The target was a homing endonuclease LAGLIDADG domain-containing protein from Oscillatoriophycideae.

Target sequence, possibly a single domain: MSTANYYFPKKLEYLAAYLLGYFDGDGCAYVNKGRSGGLVCIVGAWEFTYELARILNMGSVQEHQSKKVYYWRIFSREHIQSFYNFVYTNQSLGLQRKRQKIEQILEGYKRG

Starting nanobody, numbered sequentially along the chain: EVQLVESGGGLVQAGGSLRLSCVASGIPSLSNFMAWYRQPPGNERDWVATILSDLLYYADSVKGRFTVSRDNAKNTLYLQMNSLEPEDTATYYCWDLSRNIWGQGTLVTVSS

Predicted structure:
Amino acid sequence: MSTANYYFPKKLEYLAAYLLGYFDGDGCAYVNKGRSGGLVCIVGAWEFTYELARILNMGSVQEHQSKKVYYWRIFSREHIQSFYNFVYTNQSLGLQRKRQKIEQILEGYKRG
Amino acid sequence: EVQLVESGGGLVQAGGSLRLSCVASGIPSLSNFMAWYRQPPGNERDWVATILSDLLYYADSVKGRFTVSRDNAKNTLYLQMNSLEPEDTATYYCWDLSRNIWGQGTLVTVSS
């Protein structure tokens, strides 16, 4: 595939919108049942998920059992909070359902 | 507990320079995701600059004049502001995106 530099816009609003688009399409947010916290992830190719972890300096890449796709995953309050703030602060777009799930995760960490 | 404290604001003539500091306390290190925002009198908060791990982003209105840097030994984020214009008059805030905490702000007034 092309180099990672072609995937990641230099202007902040474009980078945030770029990641929001990926999250809306291939992202996941899971709220833990009966416990605080959750998981945020984006599914993609090795090159994309690895570069995402590298450029954001957060998250881990886990191979799907099929070996065709990889998951970039974040679990900690701090990582999920920074992803949320980065992606949504200056954006009015995005799937409300996924945004609301991240908000539920973060609210669960505050006062569990 | 965890606090961000901005300093270095003041009154300066157009064309002058100021260096703002944002000191983090109650944590061992600055977040990878930090930002500067400003609120001009009577206006909404405007984005100024973001440091995202190794990447630096600037609003078009400040590009070339403002520089973000960090000193991890002092847990301090800096905003060097050169060639100041009256339109730069605002209260400047730093934001830790990972912890979702803001400083109290420091006022910069640029006279013509």

All structures and changes in binding were computed predictions, and none was confirmed by measurement.

Carrying F33->M in CDR1, the binder was predicted to attach more firmly than the starting design. F33 had packed against target L56, M58, S82 and F86, and methionine kept all but M58. Elsewhere, binder N32 gained a hydrogen bond to the backbone of target L56, and binder R99 a salt bridge with target E78. A flexible hydrophobic side chain may have let these neighbors settle closer. M33 was carried forward.

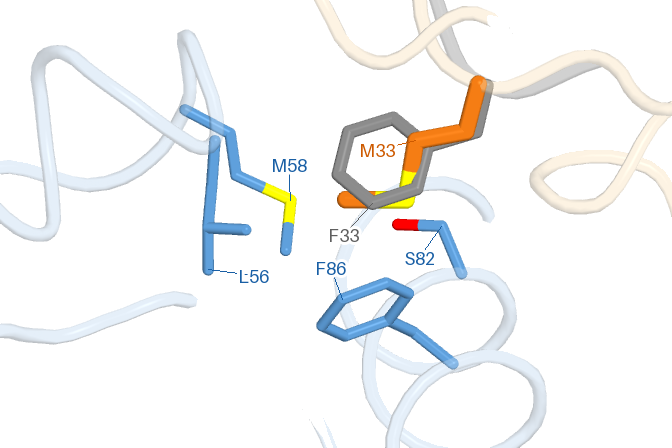
Binder F33->M beside target L56, M58, S82 and F86, with the old side chain gray, the new one orange and target residues blue. Throughout, dashed lines are the polar contacts of just the one model drawn; only those that persist from model to model count as bonds in the text.

For N32->S, T50->V, L97->S and S98->R together, the computed call was far worse than the best design so far. No reliable bound structure emerged. The substitutions altered the binder's hydrogen-bonding N32 and the residues resting on target L12 (T50), N85 and F86 (L97), and E78 (S98), so none could be blamed individually.

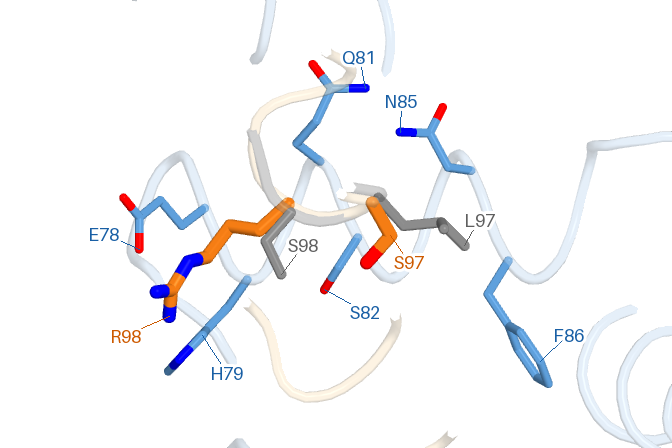
Binder L97->S and S98->R, overlaid on the earlier pose, near target E78, S82, N85 and F86.

The R99->W variant's predicted binding fell far below the best design so far. This CDR3 arginine had paired with target E78, and with tryptophan the binder could not be placed confidently. The bulky ring, the lost charge or both could have been responsible.

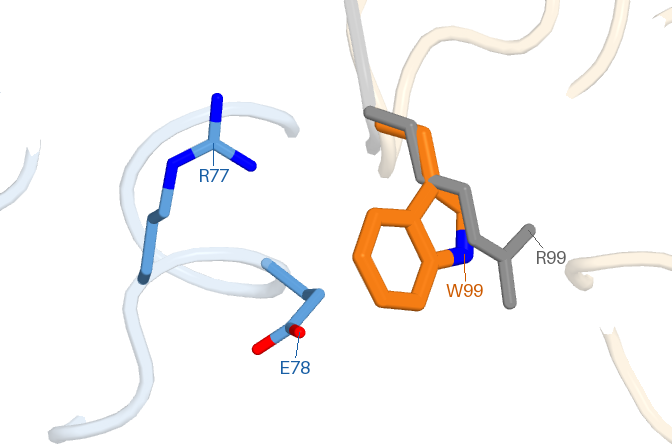
Binder R99->W near target R77 and E78.

Carrying S53->T, D54->R, L55->G and S98->L, the binder was expected to attach much less firmly. In CDR2, S53 and L55 had only grazed the target around I55, and D54 had made no lasting contact. In CDR3, S98 had rested on target E78. The variant had no convincing pose, leaving the cause unresolved.

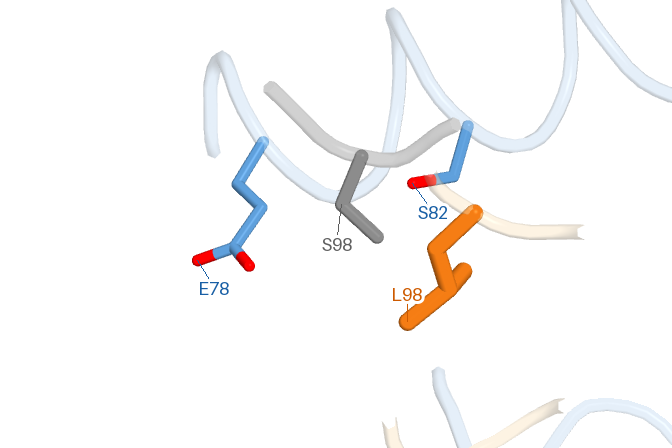
Binder S98->L near target E78 and S82.

For S29->Y, the computed call was no real difference. Neither serine nor tyrosine at this CDR1 position touched the target consistently, so the added ring apparently had nothing to grip. Binder L52 lost its packing on target F86 without evident cost. S29 stayed.

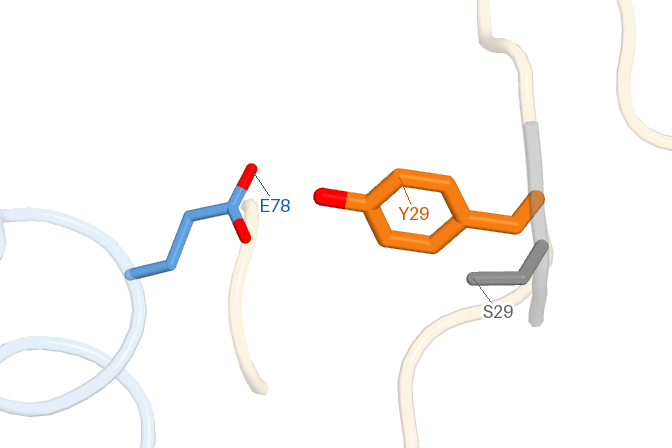
Binder S29->Y with target E78.

The variant with M33->T, W95->H, L97->N and S98->K fell far short of the best design so far in predicted binding, and its position on the target was uncertain. Binder M33, W95 and L97 had together covered target L56, S82, N85, F86 and T89. Smaller, more polar replacements plausibly stripped away that hydrophobic cover, though lysine at 98 could also have contributed.

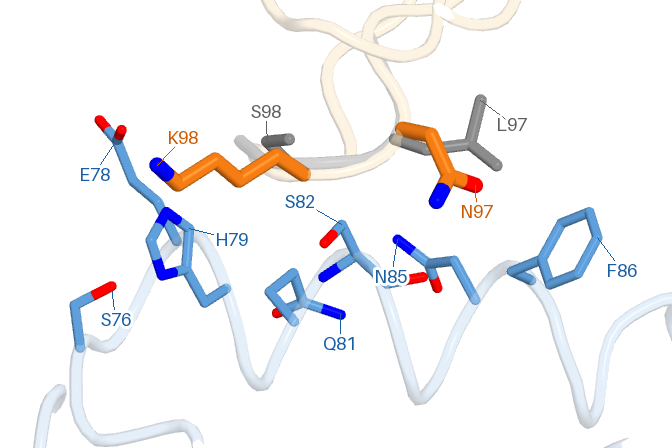
Binder L97->N and S98->K, overlaid on the earlier pose, near target E78, S82, N85 and F86.

Carrying T50->R, S53->A, L55->P and N100->G, the binder was predicted to hold much less firmly, with no dependable complex. Binder T50 had packed on target L12, while N100 had lain against target Q81 and hydrogen-bonded to N85. A long, charged residue beside a leucine and the loss of a bonding amide were both plausible liabilities, but neither was tested alone.

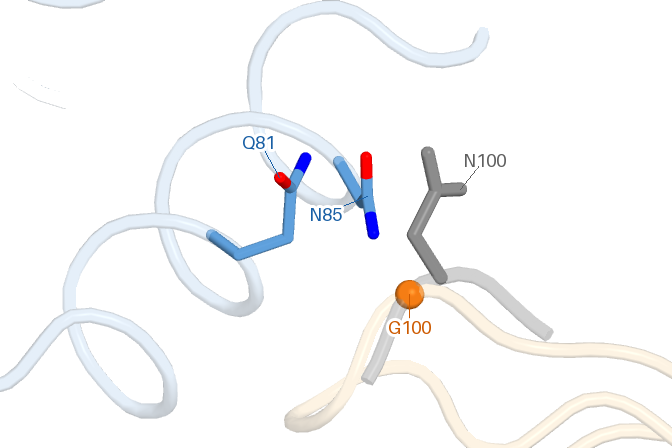
Binder N100->G near target Q81 and N85.

For S98->A, the computed call was about even. Alanine packed on target E78 just as serine had, suggesting that the hydroxyl added little. The substitution was not kept.

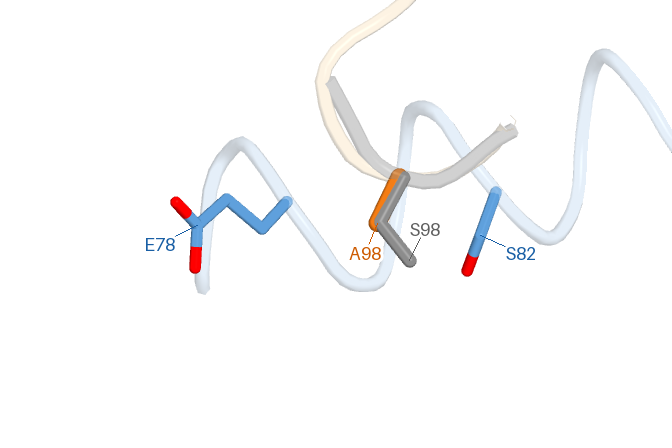
Binder S98->A near target E78 and S82.

The W95->L variant's modelled binding lagged far behind the best design so far. This CDR3 tryptophan had lain across target N85 and T89, and the leucine variant found no trustworthy pose. Hydrophobicity alone seemed insufficient. The broad ring may have been needed to reach the target helix or to support the binder's loop.

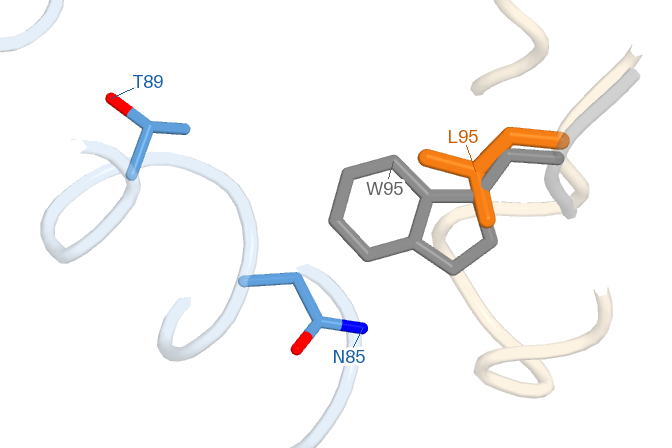
Binder W95->L near target N85 and T89.

Carrying S98->G, the binder was expected to attach more firmly. Serine had packed on target E78, whereas glycine made a backbone hydrogen bond to target S82. Binder S31 now packed against E78 and hydrogen-bonded to it, and binder K63 no longer sat near the like-charged target K11. Since alanine had changed little, the benefit probably came from having no side chain, or from glycine's backbone freedom. G98 joined M33 in the best design so far.

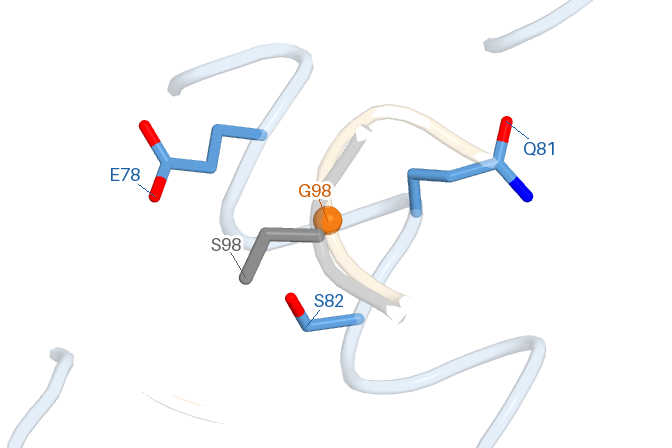
Binder S98->G near target E78, Q81 and S82.

For L97->F, the computed call was far worse. Binder L97 had packed on target N85 and F86 while its backbone hydrogen-bonded to N85. With phenylalanine, no credible binding arrangement remained. A rigid, wider ring may not have fitted where the backbone approached the helix so closely.

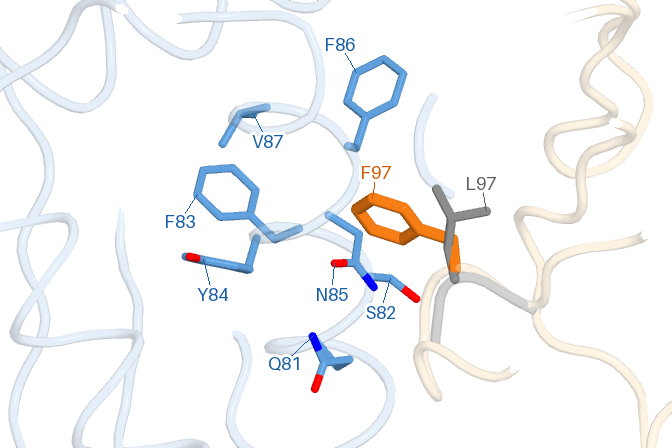
Binder L97->F, overlaid on the earlier pose, near target S82, N85 and F86.

The M33->P variant's predicted binding trailed the best design so far. In that design, methionine had packed on target L56, M58, S82 and F86, but proline only brushed S82 and F86. The hydrogen bonds from binder S31 to target E78 and from binder G98 to target S82 disappeared. Binder N32 switched hydrogen-bond partners and L52 gained packing on target I55, evidently without compensating. Proline was probably too short and stiff for this patch.

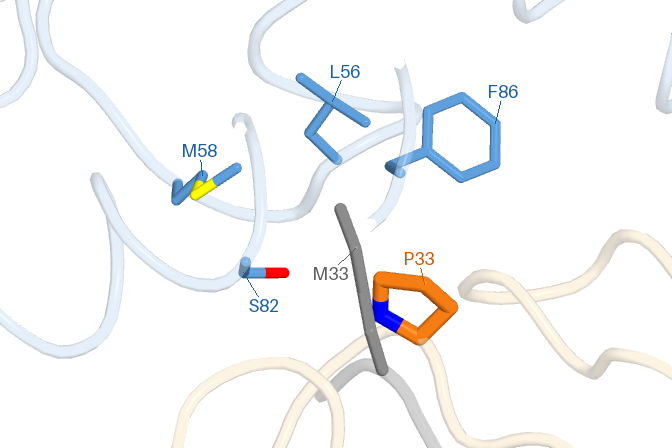
Binder M33->P near target L56, M58, S82 and F86.

Carrying G98->D, the binder was predicted to attach far less firmly. Aspartate packed on target S82 but lacked glycine's backbone hydrogen bond, and binder S31 lost its hold on target E78. Crowding, together with a negative charge near that glutamate, likely undid the close fit.

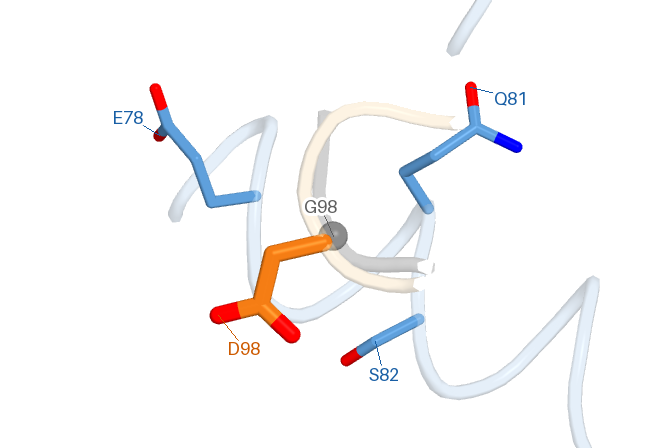
Binder G98->D near target E78, Q81 and S82.

For N100->Y, the computed call was much worse, and the binder's placement became unreliable. This CDR3 asparagine had packed on target Q81 and hydrogen-bonded to N85. Tyrosine's hydroxyl sits at the end of a large ring, so it probably could not stand in for the compact amide.

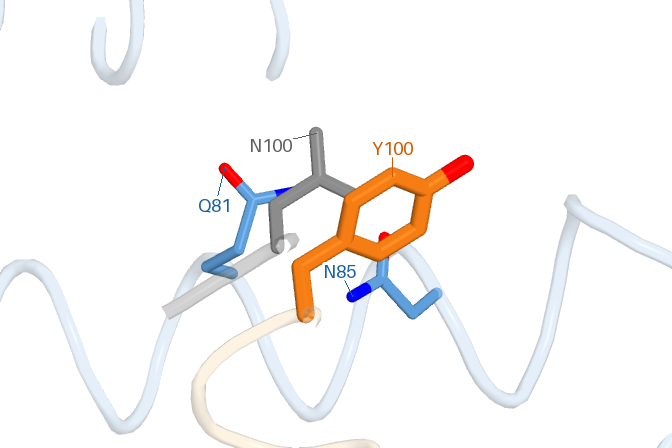
Binder N100->Y near target Q81 and N85.

The variant with S53->G, D54->G, L55->N and L97->M outperformed the best design so far in predicted binding. Binder N55 hydrogen-bonded to the backbone of target I55, which leucine had only grazed. G53 touched the target lightly, G54 stayed clear, and M97 preserved leucine's contacts with target N85 and F86. Binder N32 gained a backbone hydrogen bond to target E78, while S31 lost its bond to E78 and Y57 its packing on target K11. The glycines may have helped CDR2 bend to present N55, but no substitution could be credited alone. All were carried forward.

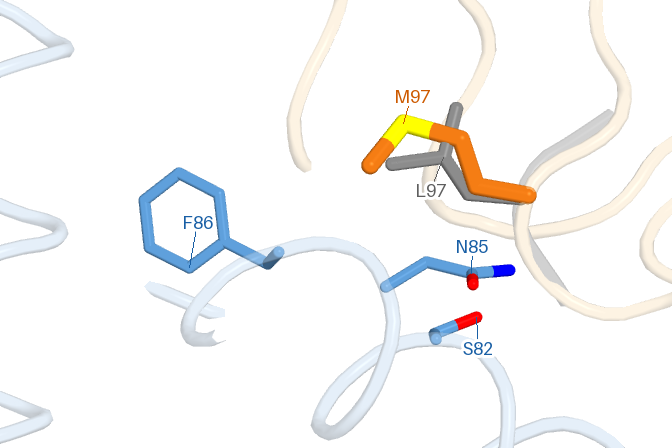
Binder L97->M near target S82, N85 and F86.

Carrying R99->L, the binder was expected to attach about as firmly. By now, arginine only skimmed target E78 and Q81, and leucine made no persistent contact. The charge thus seemed dispensable here. Tryptophan's earlier penalty could have reflected its bulk, or a salt bridge that mattered more in that design. R99 stayed.

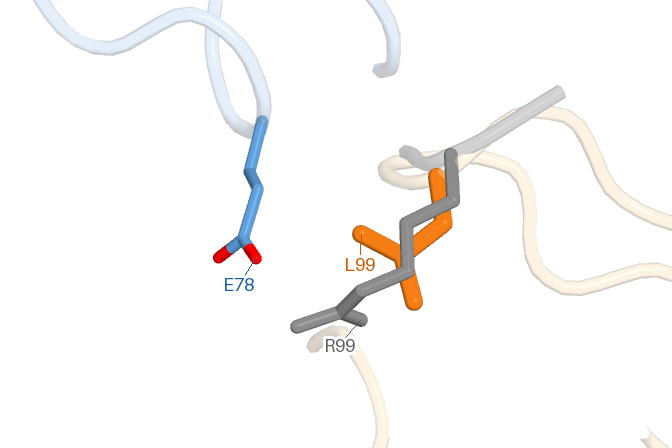
Binder R99->L near target E78.

The best design overall combined F33->M, S53->G, D54->G, L55->N, L97->M and S98->G. It was predicted to bind far better than the start, with moderate confidence in the modelled interface.

Final sequence: EVQLVESGGGLVQAGGSLRLSCVASGIPSLSNMMAWYRQPPGNERDWVATILGGNLYYADSVKGRFTVSRDNAKNTLYLQMNSLEPEDTATYYCWDMGRNIWGQGTLVTVSS

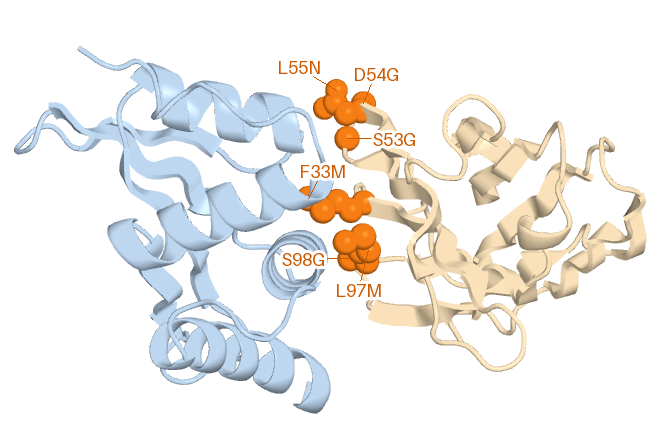
The final complex, with the target pale blue, the binder pale orange and side chains that differ from the start as orange spheres.

The predictions favored flexible hydrophobic packing against target L56, M58, S82 and F86, with methionine at binder position 33 ahead of phenylalanine or proline. Along the target helix bearing Q81 to F86, they favored a closely fitted CDR3: a broad tryptophan at 95, leucine or methionine at 97, glycine at 98 and a compact amide at 100.

Around this core, binder N32 and N55 hydrogen-bonded to the target backbone at L56 and I55, and L52 added hydrophobic packing. Binder W47, T50 and Y57 covered target L12, and D60 paired with target K11, although none of these contacts was tested alone. The predictions argued against aromatic rings at 97, 99 and 100, leucine at 95, proline at 33 and aspartate at 98, near target E78.